# Mutating a nanobody against an FBP domain-containing protein

The starting design is a 124-residue nanobody set against an FBP domain-containing protein from an Actinomycetales bacterium. All structures and binding effects here come from computation, not experiment.

Target sequence: MRELTAEEISSCFVNCSAKDLEKLELPQDLADRPWPTLDFLGWIDPSTPLRGYLVVDLPEGLTGVRLRFPGNPPSTRRPSMCSFCHTVHAVGGVALVSAPRRAGESAGSFGTYACADLACSLHVRDLTGPFHGVPARETIGYDHSVERLRTNVAAFVHRVMRG

Starting nanobody: QVQLVESVGGLVQPGDSLRLSCAASGPTDEIVSMAWFRQVPGKEREFVSHIYVNGVTKYADSVEGRFTISRDSAKRTVYLQMNTLAPEDTAAYYCAAVLYGSGGRLRPSLVDSWGQGTLVTVSS

Numbering runs sequentially along each chain, without an antibody scheme. The binder's CDR1 rests Val32 against target Ser17, Ala18 and Leu21. In CDR2, Tyr52 and Val56 meet the helix carrying target Glu7 and Ser11. CDR3 reaches target Cys16, Ser17, Leu62 and Arg102 through Tyr100, Gly101, Gly104 and Leu110, largely by backbone hydrogen bonds.

Each mutant is compared with the baseline, the best design up to that point.

## p.Asp29Glu

What does a longer acidic side chain do in CDR1?

Result: Predicted binding is essentially unchanged, and the baseline stays. Both aspartate and glutamate only graze target Ala18, so the extra methylene finds no new partner.

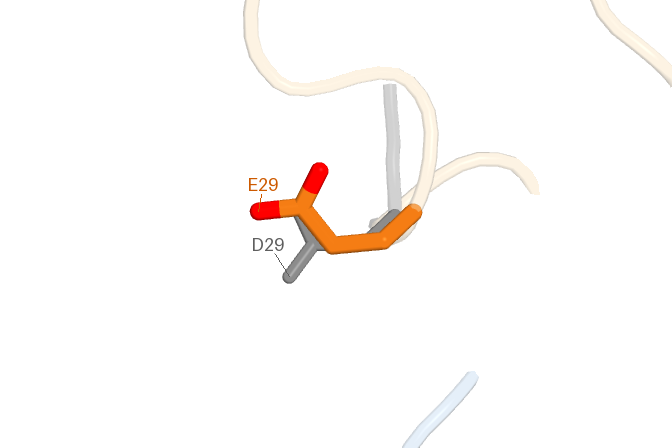
The p.Asp29Glu site, with the old side chain gray and the new one orange; target residues, blue in these close-ups, are too distant to appear. Only one of the repeated predictions is pictured each time, with dashes for its possible hydrogen bonds; some don't hold up in repeat predictions, and the text doesn't count them.

## p.Ser102Arg

How does a long, positive side chain fare in CDR3?

Result: The mutant is a far poorer predicted binder and is dropped. Binder Ser102 lightly touches target Phe13, Val14 and Arg102, whereas the mutant cannot be placed reliably. Arginine may be too bulky here.

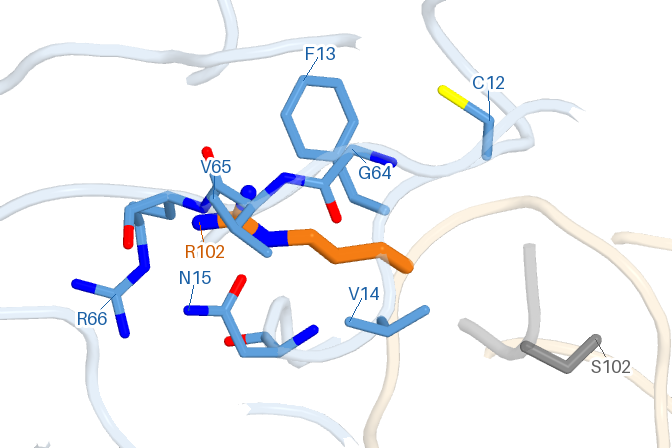
p.Ser102Arg laid onto the earlier pose, near target Phe13, Val14, Asn15 and Arg66.

## p.Gly101Ile

What happens when this CDR3 glycine acquires a branched side chain?

Result: The mutation is predicted to weaken binding sharply, so glycine stays. The backbone of binder Gly101 hydrogen-bonds to target Arg102 and to the backbone of target Cys16. With isoleucine, no dependable pose emerges, suggesting that this close approach leaves little room.

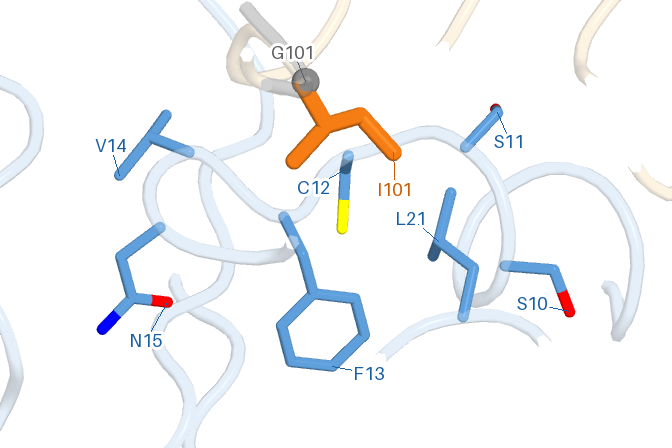
p.Gly101Ile among target Ser11, Cys12, Phe13, Val14 and Asn15.

## p.Val53Arg

What does arginine do in place of this CDR2 valine?

Result: It is predicted to strengthen binding and enters the baseline. Valine makes no consistent target contact, but binder Arg53 lies against target Ala18 and forms a salt bridge with target Glu22. Its length and charge probably suit this helix, with the aliphatic stem covering the alanine and the tip reaching the acid.

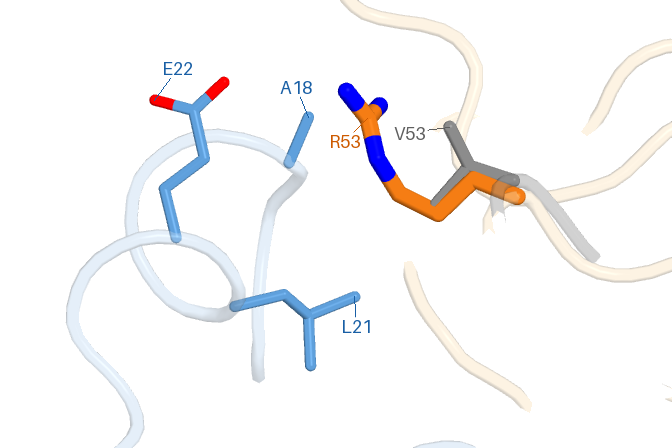
p.Val53Arg beside target Ala18, Leu21 and Glu22.

## p.Glu30Asp

Does shortening a CDR1 acid matter?

Result: Predicted binding stays about level, and the mutation is not kept. Either side chain merely brushes target Ala18, consistent with a position at the rim of the interface.

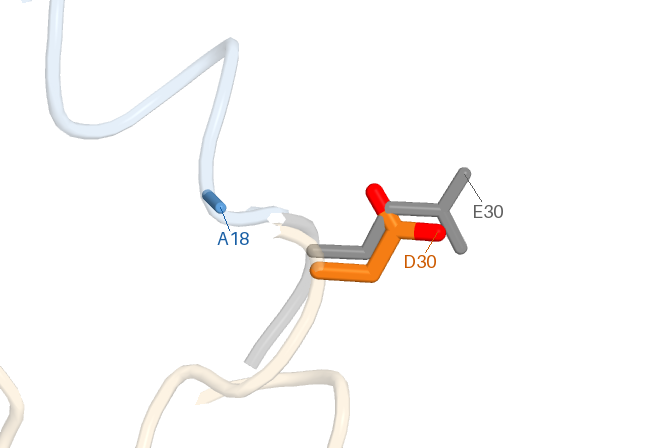
p.Glu30Asp near target Ala18.

## p.Ser102Glu

How does a negative charge fare at binder position 102?

Result: Binding is predicted to weaken greatly, and serine remains. Its light contacts with target Phe13, Val14 and Arg102 give way to an uncertain pose. Since both charges fare badly, size or the cost of burying a charge is a likelier cause than its sign.

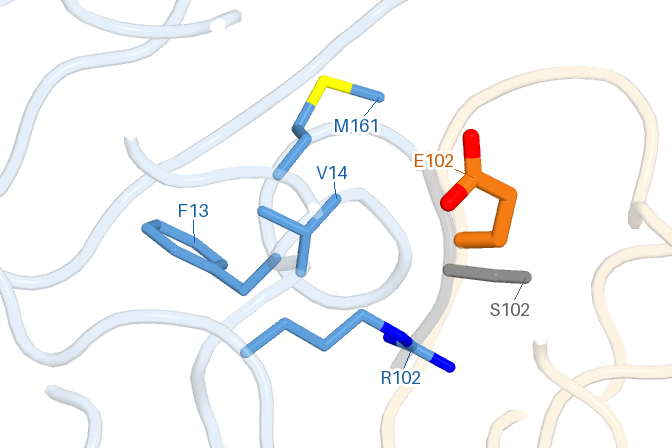
p.Ser102Glu with target Phe13, Val14, Arg102 and Met161.

## p.Val98Thr

What follows from exchanging a methyl for a hydroxyl in CDR3?

Result: This mutant is a better predicted binder and becomes the baseline. Binder Val98 skims target Arg102, while the similarly shaped threonine has no lasting target contact. The contacts do not explain the gain.

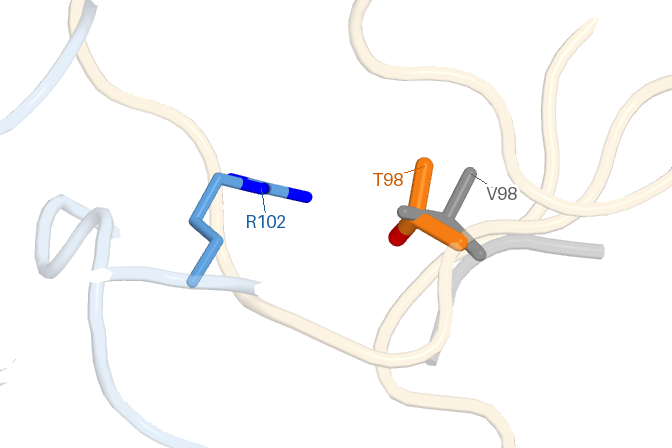
p.Val98Thr near target Arg102.

## p.Gly104Leu

What does leucine do in place of this CDR3 glycine?

Result: The mutation is predicted to strengthen binding and is carried forward. Binder Gly104 shares a backbone hydrogen bond with target Leu62; leucine instead settles against target Glu8 and Ser11, and the pose shifts.

Binder Ser102 and Gly103 gain backbone hydrogen bonds to the target Ser11 backbone, and binder Arg107 meets target Glu60. Meanwhile, binder Val32 leaves target Ser17 and binder Val56 leaves target Ser11. The benefit plausibly combines leucine's cover of the helix with a reseated loop.

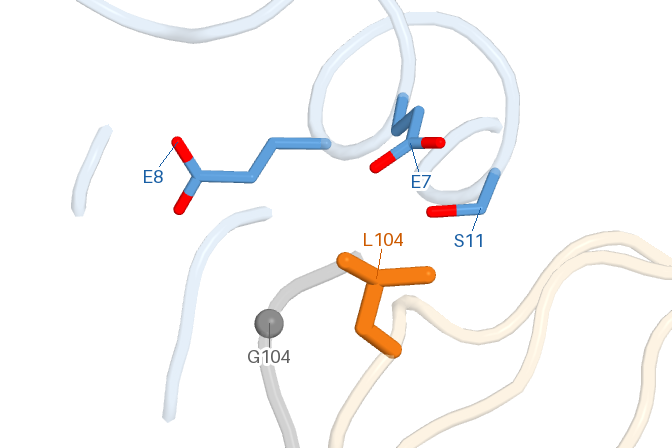
p.Gly104Leu against target Glu7, Glu8 and Ser11, with the old binder laid onto the new pose.

## p.Tyr100Ser

What happens when a small hydroxyl side chain replaces this CDR3 tyrosine?

Result: A much poorer predicted binder emerges, and the baseline holds. Binder Tyr100 lies across target Asn15, Cys16, Ser17 and Arg102. Serine offers only a hydrogen bond to the target Val14 backbone, apparently a poor substitute for the ring's broad surface.

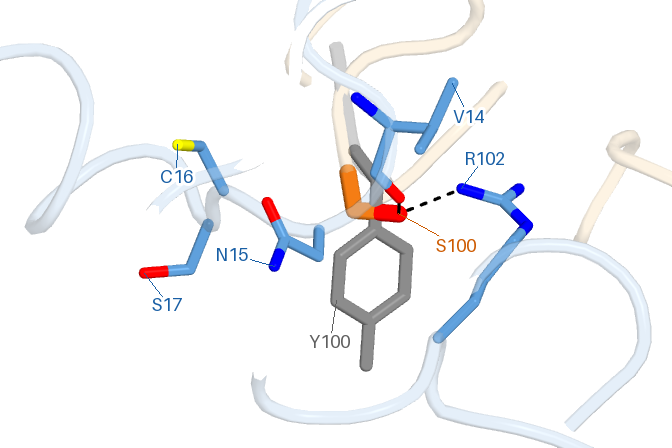
p.Tyr100Ser with target Val14, Asn15, Cys16, Ser17 and Arg102.

## p.Arg107Tyr

How does an aromatic ring compare with arginine here in CDR3?

Result: Tyrosine is predicted to weaken binding severely and is set aside. Binder Arg107 rests on target Glu60 and Gly61 and hydrogen-bonds to target Thr63 and the Leu62 backbone. Tyrosine keeps no steady contact, probably lacking arginine's flexible reach and hydrogen-bond donors.

Binder Leu104 picks up target Leu62, but binder Tyr100 loses target Asn15. Binder Gly101 and Ser102 also lose their backbone bonds to target Phe13 and Ser11, respectively.

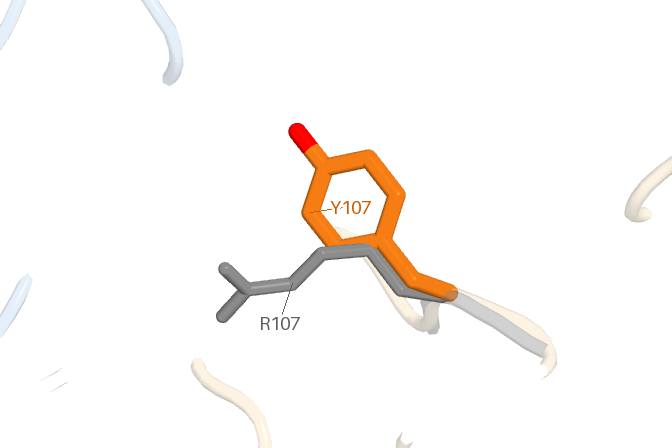
p.Arg107Tyr with the old binder laid onto the new pose and no target residue near enough to draw.

## p.Ser102Thr

What does one added methyl do at binder position 102?

Result: The mutant is a poorer predicted binder, so serine is retained. The position's backbone hydrogen bond moves from target Ser11 to Phe13. Binder Gly101 loses its bond to target Phe13, binder Gly103 its bond to target Ser11, and binder Arg107 its packing on target Glu60.

Binder Val32, Arg53 and Leu104 gain contacts with target Ser17, Glu22 and Leu62, respectively, without making up the difference. Together with arginine and glutamate, threonine suggests that this position needs to stay small.

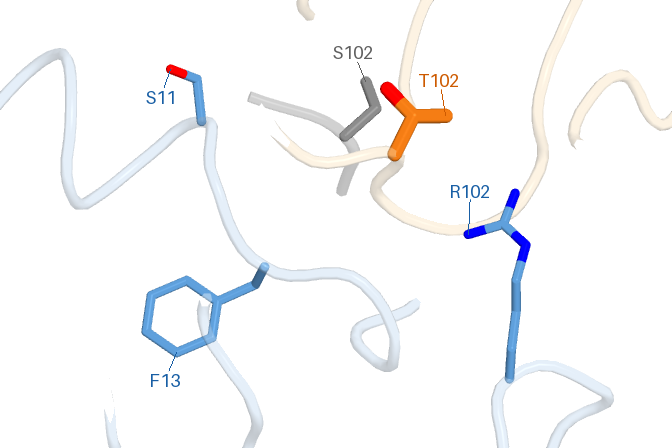
p.Ser102Thr with target Ser11, Phe13 and Arg102.

## p.Tyr52Phe

What is the effect of removing this CDR2 hydroxyl?

Result: Binding is predicted to strengthen, and phenylalanine joins the baseline. The ring still packs against target Ser11 but gives up tyrosine's hydrogen bond to that residue's backbone, while binder Leu110 gains contact with target Val14. The hydroxyl may be dispensable because CDR3 now also bonds to the target Ser11 backbone.

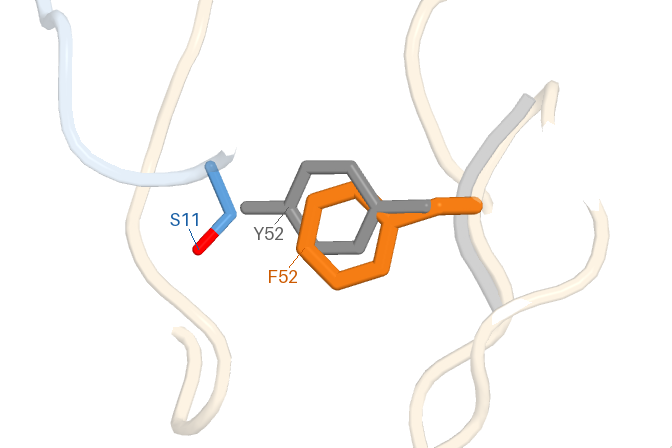
p.Tyr52Phe beside target Ser11.

## p.Val32Leu

How does a larger hydrophobic residue fare in CDR1?

Result: Leucine makes a poorer predicted binder and is not adopted. Both residues touch target Ala18 and Leu21, so the contacts leave the loss unexplained. Compact valine may simply fit better.

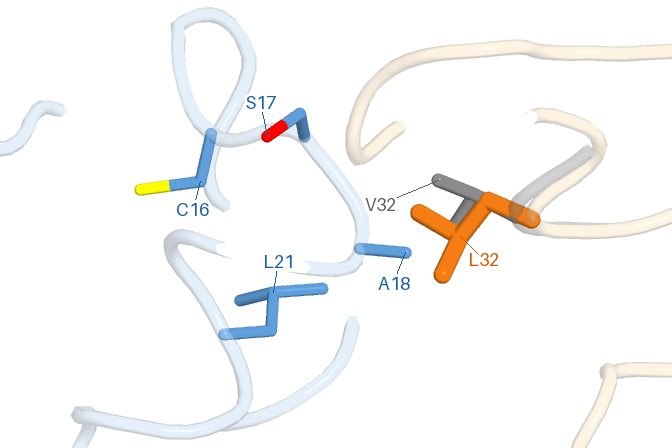
p.Val32Leu with target Cys16, Ser17, Ala18 and Leu21.

## p.Gly101Ser

What does a small polar side chain do at binder position 101?

Result: The mutation is predicted to weaken binding substantially, and glycine is kept. Binder Gly101 bonds through its backbone to target Phe13, Cys16 and Arg102. Serine retains the Cys16 and Arg102 links, packs against target Phe13 and Cys16, and adds side-chain bonds to the target backbone at Phe13, Asn15 and Cys16.

However, the pose shifts. Binder Val32, Arg53 and Tyr100 gain interactions, but binder Ser102 and Gly103 release target Ser11, and binder Leu104 leaves target Glu8. As with isoleucine, a side chain here seems to displace the loop, so richer local contacts can mislead.

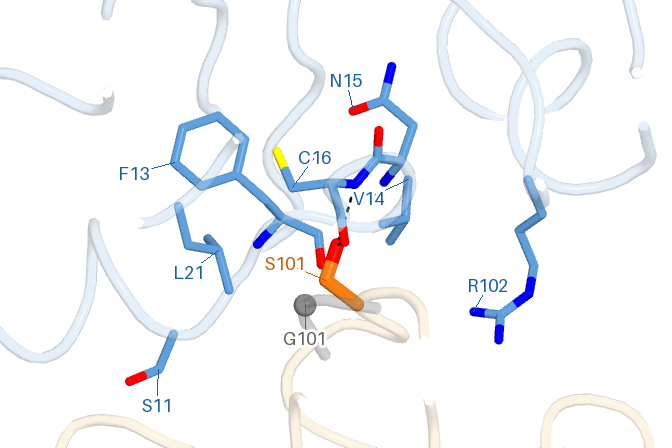
p.Gly101Ser among target Phe13, Asn15, Cys16 and Arg102.

## p.Tyr100Ser

How does this mutation behave now that the baseline carries Phe52?

Result: It is again a far poorer predicted binder and is discarded. Binder Tyr100 packs against target Cys16 and Arg102, whereas the serine mutant has no reliable placement. The ring appears important in both backgrounds.

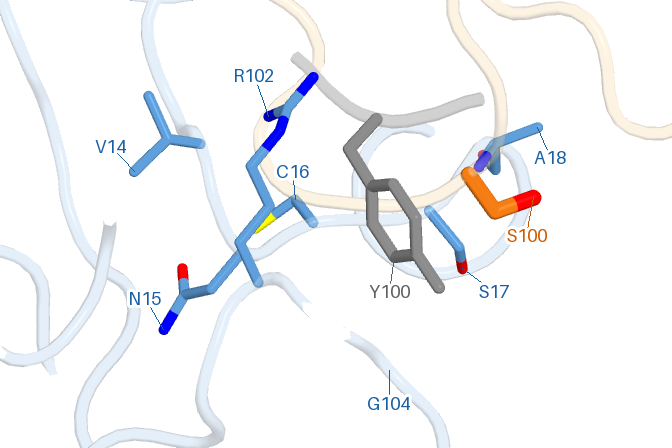
p.Tyr100Ser laid onto the earlier pose, near target Asn15, Cys16, Ser17 and Arg102.

## The final design

The best design is p.Tyr52Phe + p.Val53Arg + p.Val98Thr + p.Gly104Leu, a far better predicted binder than the start, with a confidently modelled interface.

Final nanobody: QVQLVESVGGLVQPGDSLRLSCAASGPTDEIVSMAWFRQVPGKEREFVSHIFRNGVTKYADSVEGRFTISRDSAKRTVYLQMNTLAPEDTAAYYCAATLYGSGLRLRPSLVDSWGQGTLVTVSS

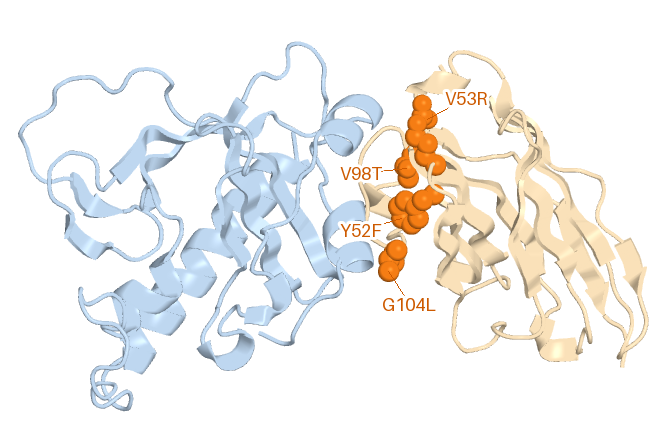
The final complex, with the target pale blue, the binder pale orange and the mutated side chains as orange spheres.

## What does this target want from a binder?

The predictions favor a CDR3 whose backbone lies close against target Ser11, Phe13 and Cys16, with glycine at binder position 101, serine at 102, and Gly103 continuing the bonding. Around this stretch, aromatic binder Tyr100 covers target Cys16 and Arg102, and hydrophobic binder Leu104 covers target Glu7 and Glu8. Binder Arg107 supplies reach and donors for target residues 60 to 63. Target Arg102 is also held by binder Leu110 and a salt bridge from binder Asp112.

Elsewhere on the binder, they favor compact Val32 against target Ala18 and Leu21, a plain ring at 52 against target Ser11, and Arg53 over target Ala18, although its salt bridge to target Glu22 is absent from the final model. Threonine is preferred at 98 for unclear reasons, and swapping acids at 29 or 30 matters little.

The changes predicted to be best avoided are enlarging binder positions 32, 101 or 102, removing the ring at 100, and trading Arg107 for tyrosine.